Nanobody variants against ribosomal protein bL21

The target was bacterial large ribosomal subunit protein bL21.

Target sequence: MYAIVEILGEQVKAVPGEEVIVPFMDGKDEGENLTFDRVMLISGDGEPIIGQPVIEGATVKAKVVEHFKDDKVIVFKKKRRTGYHKKQGHRQNLTRLMVEEIFTG

Starting nanobody, numbered sequentially along the chain: DVQLVESGGGLVQPGGSLRLSCAASGFTFSDYNMGWFRQAPGKEREFIGTIIVSVDLTWYAVSEKGRFTISRDNSKNTLYLQMNSLRPEDTAVYYCARSGGQVRMSESPYWGQGTLVTVSS

Here is the predicted structure of the unmutated complex.
């Protein structure tokens, strides 16, 4: 059983008992319980429940595990016709969540 | 008036490929989730997969992962099912369906008539 949940504008696959990584959730403390209500799909043994755009009454409960920065991401930019190579580094602020429960409503 | 018309079914050998089409009319095609189902002889109707327009995703039942591809062409109001590596177990009547505001697409009143796919030597 899993859900597709919109968190901070991104679609996230949520499986009970597994962790997910999402964009930084400012103002949420480690250990805090969160409820997400933009559930777009719930999949199980048969036909999934699919929202239009969301499944009314459905929620996903998760707990904040930690906030962290990822490793540097190197982004190449190549200018056409000159062989130009530019190396860019940046780190994203992220939040790790433990997915606990999926409620279908 | 909503109409869905499947086509492209027929006889195909094991290992072959087939593309099904679902021509749609009577609604704004790009606004609705649409999907494919099938029903083999003597079995319950089985969900294959769907396009979910709100998040621009295509979802597939686990049993069909990797062999079937759902796509659409909004300019032609047509939903497609590409089936590869076909097996005798894929023999069924294939249906397209549109969401009807129900929790499950299978409960929608909007279905095509079906197109028969037979996979046999």
């Amino acid at each position: 059983m899993y859900a597709i949940v919109e968190i901070l504008g991104e679609q996230v696959k949520a499986v009970p008992g597994e962790e997910v990584i999402v964009p930084f959730m400012d103002g949420k403390d480690e250990g805090e319980n969160l409820t997400f209500d933009r559930v777009m799909l719930i999949s199980g043994d048969g036909e999934p429940i699919i929202g239009q755009p969301v499944i009314e009454g459905a929620t996903v409960k998760a707990k904040v595990v930690e906030h962290f920065k990822d490793d540097k991401v190197i982004v190449f930019k190549k200018k056409r016709r000159t062989g130009y190579h530019k190396k860019q580094g940046h780190r994203q602020n992220l939040t790790r969540l433990m997915v606990e429960e999926i409620f279908t409503g | 008036d909503v109409q869905l018309v499947e086509s492209g079914g027929g006889l195909v050998q094991p290992g072959g490929s087939l593309r099904l089409s679902c021509a749609a009319s009577g609604f704004t095609f790009s606004d609705y989730n649409m999907g494919w189902f099938r029903q083999a002889p003597g079995k319950e109707r089985e969900f294959i997969g769907t396009i979910i327009v709100s998040v621009d995703l295509t979802w597939y039942a686990v049993s069909e992962k990797g062999r079937f591809t759902i796509s659409r062409d909004n300019s032609k109001n047509t939903l497609y099912l590409q089936m590869n590596s076909l097996r005798p177990e894929d023999t069924a009547v294939y249906y397209c369906a549109r969401s009807g505001g129900q929790v499950r697409m299978s409960e929608s009143p909007y279905w095509g008539q079906g197109t028969l796919v037979t996979v046999s030597s």

All structures and binding effects here were computed, and none was tested by experiment.

The first mutant changed the binder's Gly101 to Thr and Ser106 to Tyr, both in CDR3. It ranked lower than the starting design, which remained the running best. Neither could be placed reliably on the target, so contacts offered no explanation.

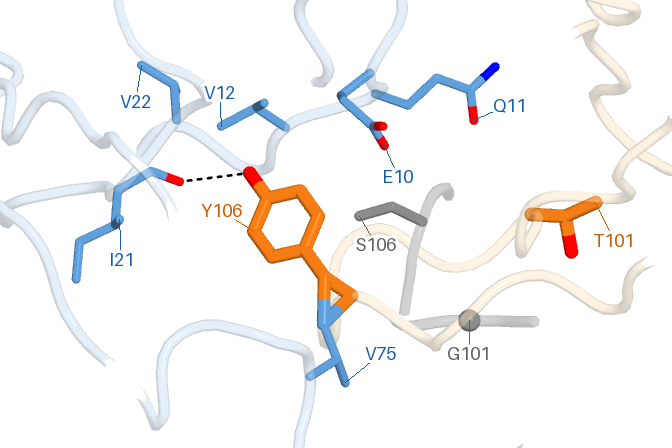
Gly101 to Thr and Ser106 to Tyr, with the old binder overlaid on the new pose, old side chains gray, new ones orange, and target Glu10, Gln11, Val12, Ile21, Val22 and Val75 blue. Throughout, dashed lines are the polar contacts of just the one model drawn; the text goes by what most predictions agree on, which may be fewer bonds.

Changing Arg104 to Phe and Ser106 to Phe in CDR3 decreased predicted affinity. Aromatic rings replaced a charged and a polar side chain, but the binding mode stayed uncertain, and the loss could not be assigned to either change.

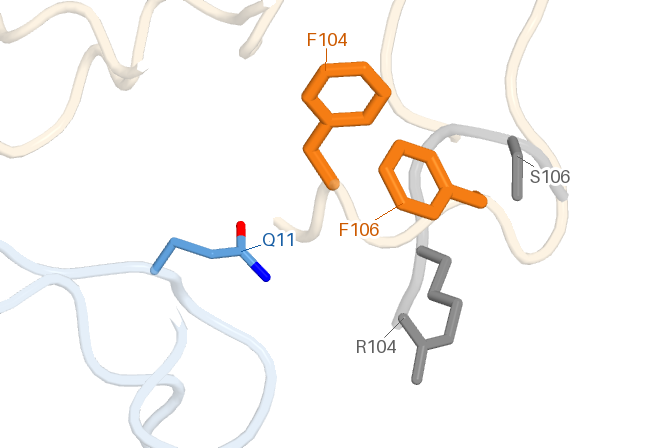
Arg104 to Phe and Ser106 to Phe near target Gln11, with the old binder overlaid on the new pose.

With Val103 to Gly, also in CDR3, the modelled interface improved, and this mutant became the running best. The binder now had a defined pose, in which the backbone of Gly103 hydrogen-bonded to the backbone of target Ile50. Removing the branched side chain may have given the loop the room or flexibility to lie against the target's main chain.

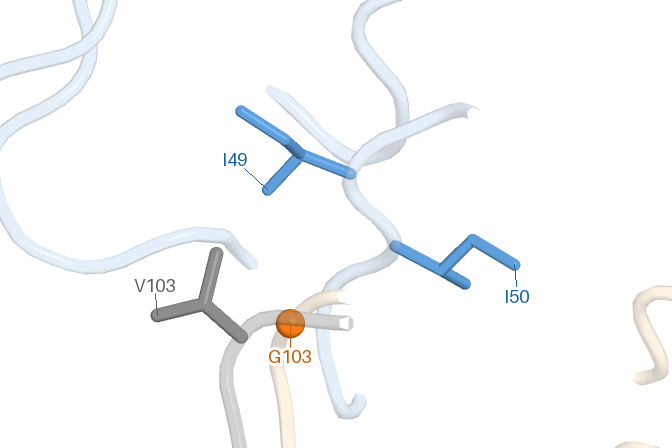
Val103 to Gly beside target Ile49 and Ile50.

Leu57 to Thr in CDR2 left predicted affinity about the same and was not kept. The leucine had only grazed target Ile4 and Leu41, and the smaller, more polar threonine made no consistent contact. That marginal hydrophobic contact apparently contributed little.

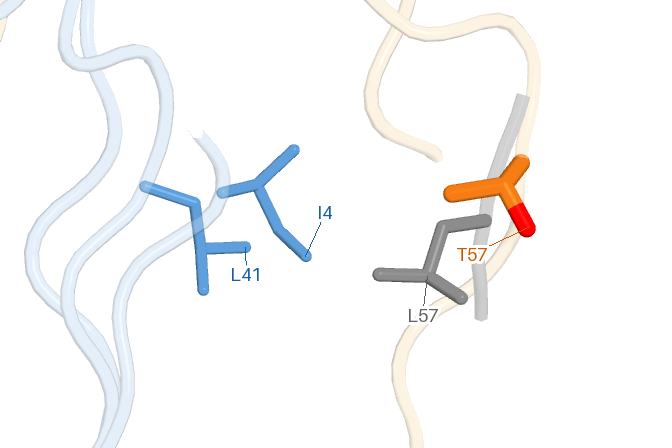
Leu57 to Thr near target Ile4 and Leu41.

A mutant combining Leu57 to Val with Ser106 to Thr ranked lower, and its pose was uncertain. In the running best, Ser106 hydrogen-bonded to target Glu47 through both backbone and side chain. Threonine retains the hydroxyl, but its extra methyl might have disturbed that geometry. The tolerance for Thr57 pointed toward position 106, although neither change was tested alone.

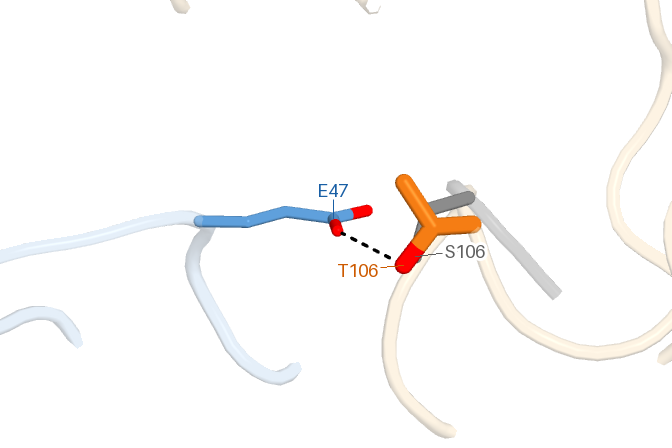
Ser106 to Thr beside target Glu47.

Predicted affinity increased with Trp59 to Leu in CDR2, which joined Gly103 in the running best. The tryptophan had hydrogen-bonded to target Tyr2 and Ser43 and rested against Ser43 and Pro48. Leucine kept only the Pro48 contact. A smaller aliphatic group may have fitted the proline ring more comfortably, though the contacts alone did not explain the gain.

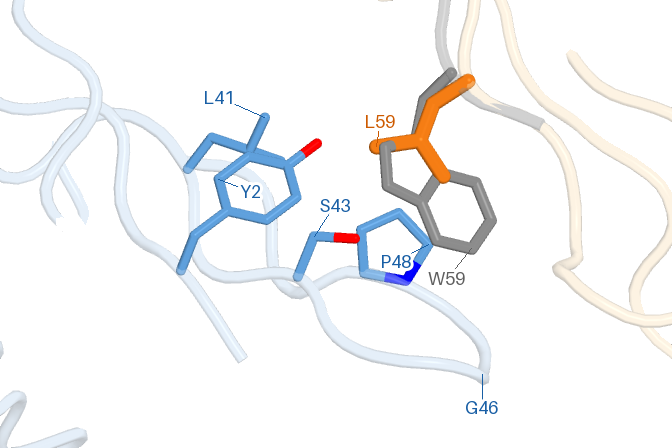
Trp59 to Leu among target Tyr2, Leu41, Ser43, Gly46 and Pro48.

Gly103 to Met made the modelled interface deteriorate sharply. Methionine preserved the backbone bond to target Ile50 and added packing against Ile49 and Ile55, but the binder's neighbouring Gln102 lost its packing against target Gly51 and Ile55. The new side chain seemed to displace a neighbour whose contacts were worth more.

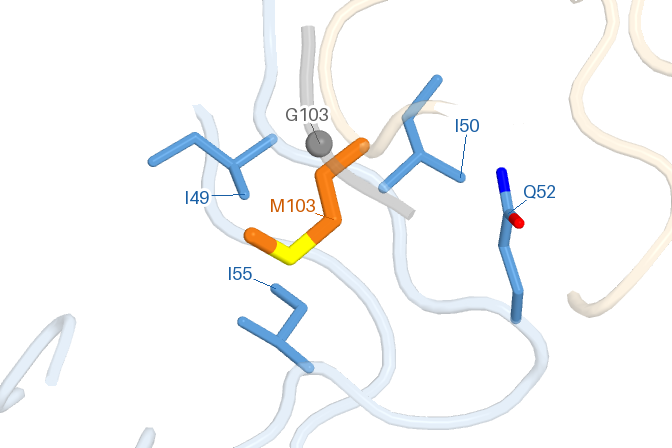
Gly103 to Met with target Ile49, Ile50, Gln52 and Ile55.

The mutant carrying Ile52 to Trp in CDR2 ranked lower. The isoleucine had sat against target Leu41 and Ile50, and tryptophan reached Ile4 and Met40 as well. However, binder Ser54 lost its backbone hydrogen bond to target Gln11, and binder Val55 came away from Ile4 and Gln11. The bulky ring probably pushed the adjoining loop off this patch.

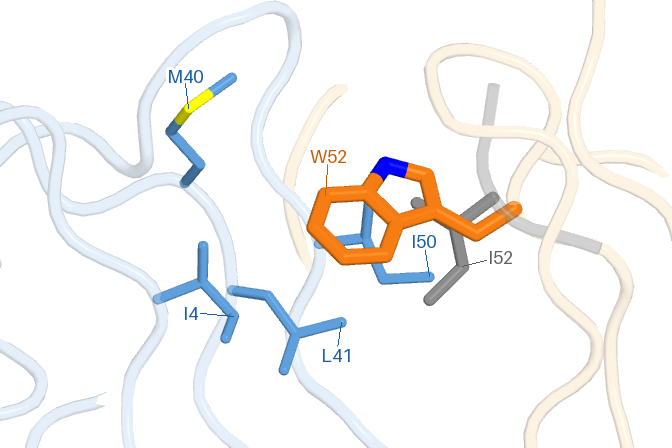
Ile52 to Trp against target Ile4, Met40, Leu41 and Ile50.

Gln102 to Lys in CDR3 caused a large decrease in predicted affinity. Glutamine had lain against target Gly51, Ile55 and Glu56, hydrogen-bonding through its backbone to Gln52 and through its side chain to the backbone of Glu56. Lysine held no lasting contact. A neutral amide, able to donate and accept hydrogen bonds, likely suited this loop better than a long cation that is costly to bury.

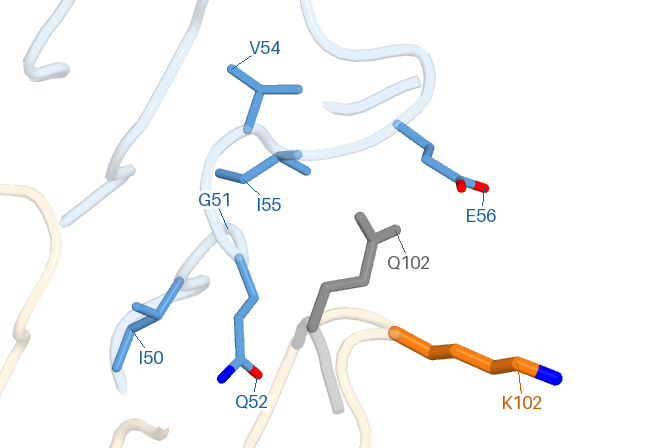
Gln102 to Lys with target Ile50, Gly51, Gln52, Val54, Ile55 and Glu56.

After Met105 to Asn in CDR3, the design ranked far lower and lacked a dependable pose. Methionine had engaged target Glu47 only through a backbone hydrogen bond, which asparagine could in principle also make, so the contacts did not explain the loss. The hydrophobic side chain may have supported the shape of CDR3.

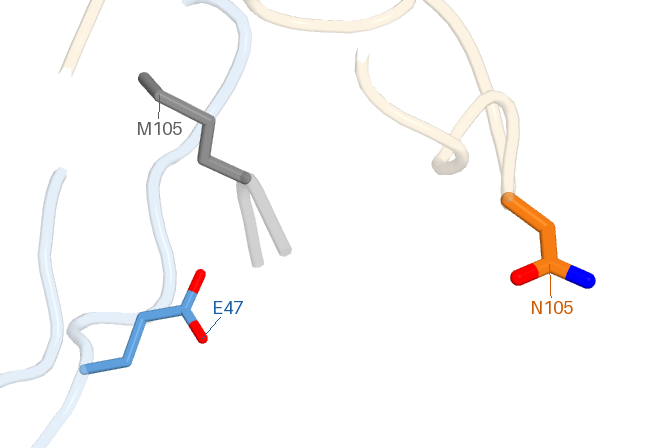
Met105 to Asn near target Glu47, with the mutant overlaid on the earlier pose.

Ser54 to Glu in CDR2 was paired with Ser106 to Asn, and the modelled interface deteriorated severely. Ser54 had made a backbone hydrogen bond to target Gln11, and Ser106 had bonded to target Glu47, but the mutant could not be positioned with confidence. The new charge, the altered hydrogen-bond geometry at 106, or both could have been responsible.

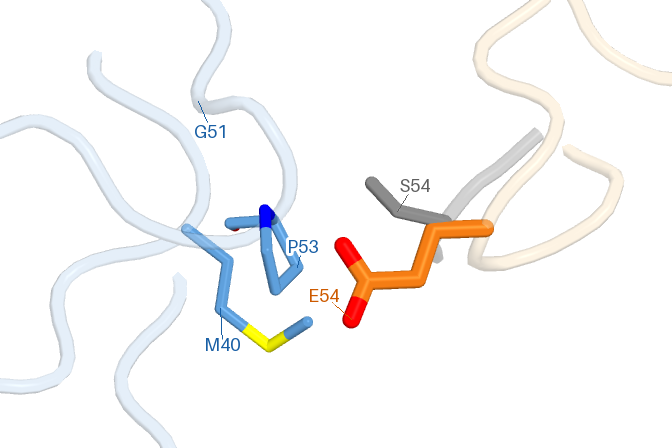
Ser54 to Glu near target Met40, Gly51 and Pro53, with the mutant overlaid on the earlier pose.

The ranking was essentially unchanged by Asn33 to Asp in CDR1, and the change was not carried forward. Asparagine had brushed target Ile50, whereas aspartate hydrogen-bonded to target Gln52, against which binder Gln102 now also packed. The cost of taking a carboxylate out of water may have offset these gains.

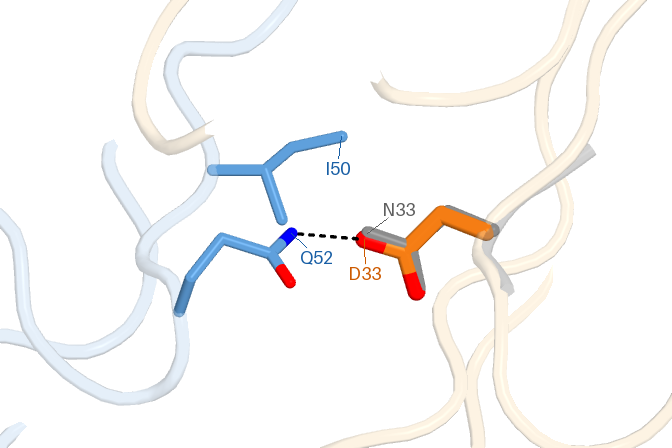
Asn33 to Asp beside target Ile50 and Gln52.

Reverting Leu59 to Trp while changing Gln102 to Ser decreased predicted affinity. Tryptophan touched target Pro48 and regained its bond to Ser43. Serine still met target Gly51 but lost glutamine's contacts with Gln52, Ile55 and Glu56. New CDR1 contacts, from Asp31 and Tyr32 to target Gln52 and from Asn33 to the Gly51 backbone, did not compensate. Since Trp59 had already ranked below leucine, serine's share of the loss was unclear.

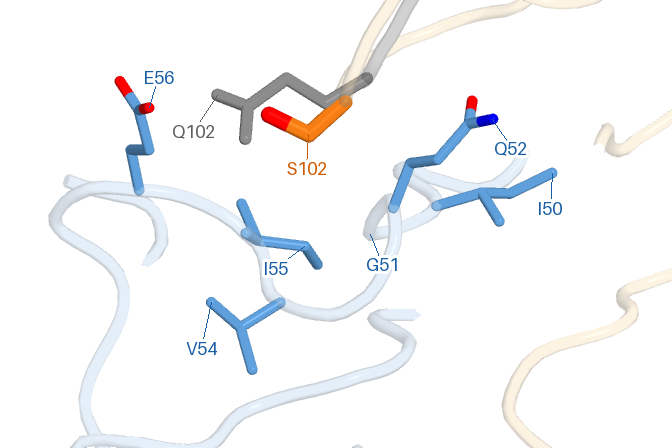
Gln102 to Ser with target Ile50, Gly51, Gln52, Val54, Ile55 and Glu56.

Arg104 to Lys ranked about level with the running best, so arginine stayed. Both side chains lay along target Glu47 and Ile49. Either could offer an aliphatic stem to the isoleucine and a positive charge near the glutamate, which plausibly made them interchangeable.

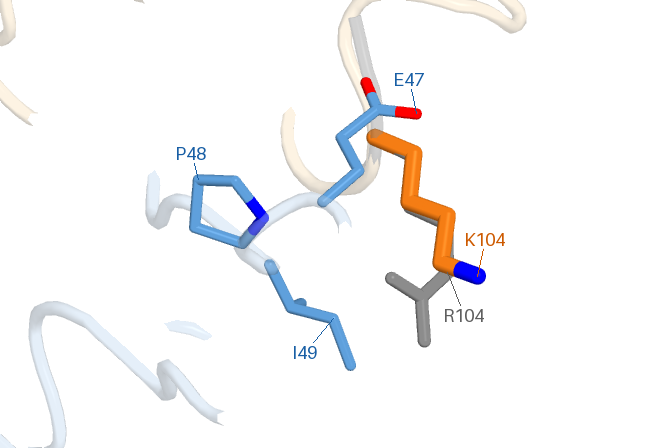
Arg104 to Lys alongside target Glu47, Pro48 and Ile49.

Predicted affinity decreased steeply with Gly103 to Ile. The backbone bond to target Ile50 survived and the side chain reached Ile49, but binder Gln102 again lost its packing against target Gly51 and Ile55. Valine, methionine and isoleucine had all fared worse than glycine, suggesting little room for bulk, branched or not.

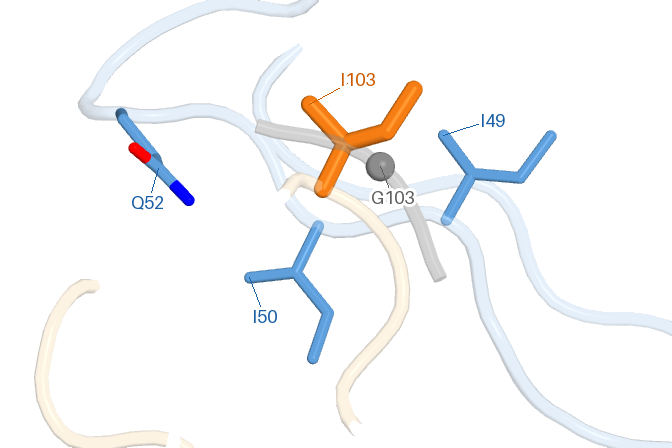
Gly103 to Ile with target Ile49, Ile50 and Gln52.

Ser54 to Val together with Ser106 to His gave a mutant that ranked lower. Valine kept the backbone bond to target Gln11 and added contact with Met40 and Pro53. Histidine retained the backbone and side-chain bonds to target Glu47 and also leaned against it. These contacts did not account for the decline, although every mutant that replaced Ser106 had lost ground.

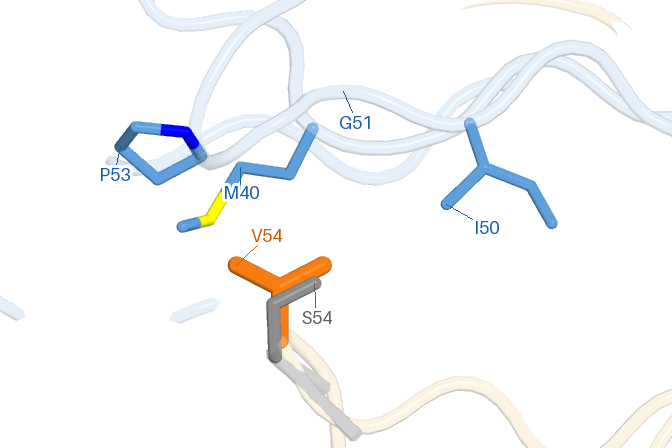
Ser54 to Val near target Met40, Ile50, Gly51 and Pro53.

With Ser54 to Ile and Val55 to Leu in CDR2, the modelled interface improved, and both changes were kept. Ile54 gave up the backbone bond to target Gln11 and settled against Met40. Leu55 retained valine's contacts with target Ile4, Gln11 and Met40 and extended to Leu41. Fuller coverage of this largely hydrophobic strand surface probably helped, but neither change could be credited separately.

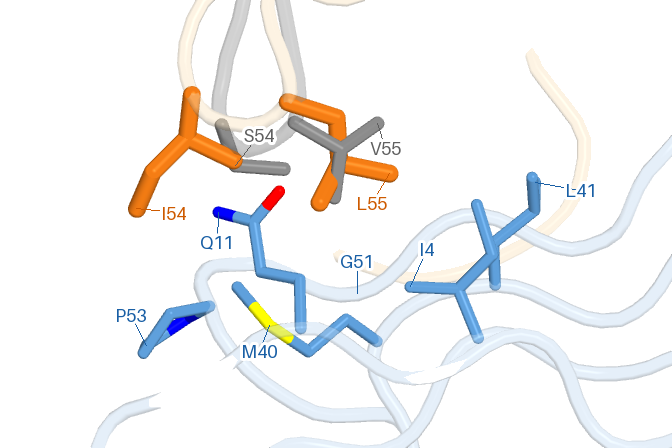
Ser54 to Ile and Val55 to Leu with target Ile4, Gln11, Met40, Leu41, Gly51 and Pro53.

That mutant was the best overall, carrying Ser54 to Ile, Val55 to Leu, Trp59 to Leu and Val103 to Gly. It ranked far higher than the start and had a confidently predicted interface.

Final sequence: DVQLVESGGGLVQPGGSLRLSCAASGFTFSDYNMGWFRQAPGKEREFIGTIIVILDLTLYAVSEKGRFTISRDNSKNTLYLQMNSLRPEDTAVYYCARSGGQGRMSESPYWGQGTLVTVSS

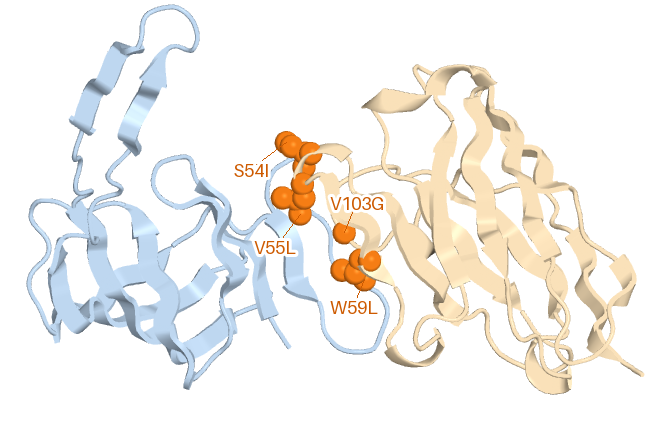
The final complex, with the target pale blue, the binder pale orange and side chains that differ from the start as orange spheres.

The predictions favored a CDR3 that followed the target loop from Glu47 to Glu56 closely. That meant glycine at binder position 103 for backbone pairing with target Ile50, glutamine at 102 to reach the Glu56 backbone, and arginine or lysine at 104. Binder Met105 and Ser106 hydrogen-bonded to target Glu47, and binder Ser99 to target Gln52.

In CDR2, the models preferred medium-sized aliphatic side chains: Ile52, Ile54 and Leu55 over the target patch of Ile4, Met40, Leu41 and Ile50, and Leu59 on target Pro48. Framework Phe37, Phe47 and Val62, which were never varied, covered target Asp45 to Pro48. Binder positions 33 and 57 tolerated aspartate and threonine, respectively.

The predictions disfavored bulk at binder position 103, tryptophan at 52 or 59, lysine at 102 and asparagine at 105. Replacing Ser106 also looked unfavorable, although it was only tried alongside other changes. Added packing was not rewarded where it cost neighbouring binder residues their contacts.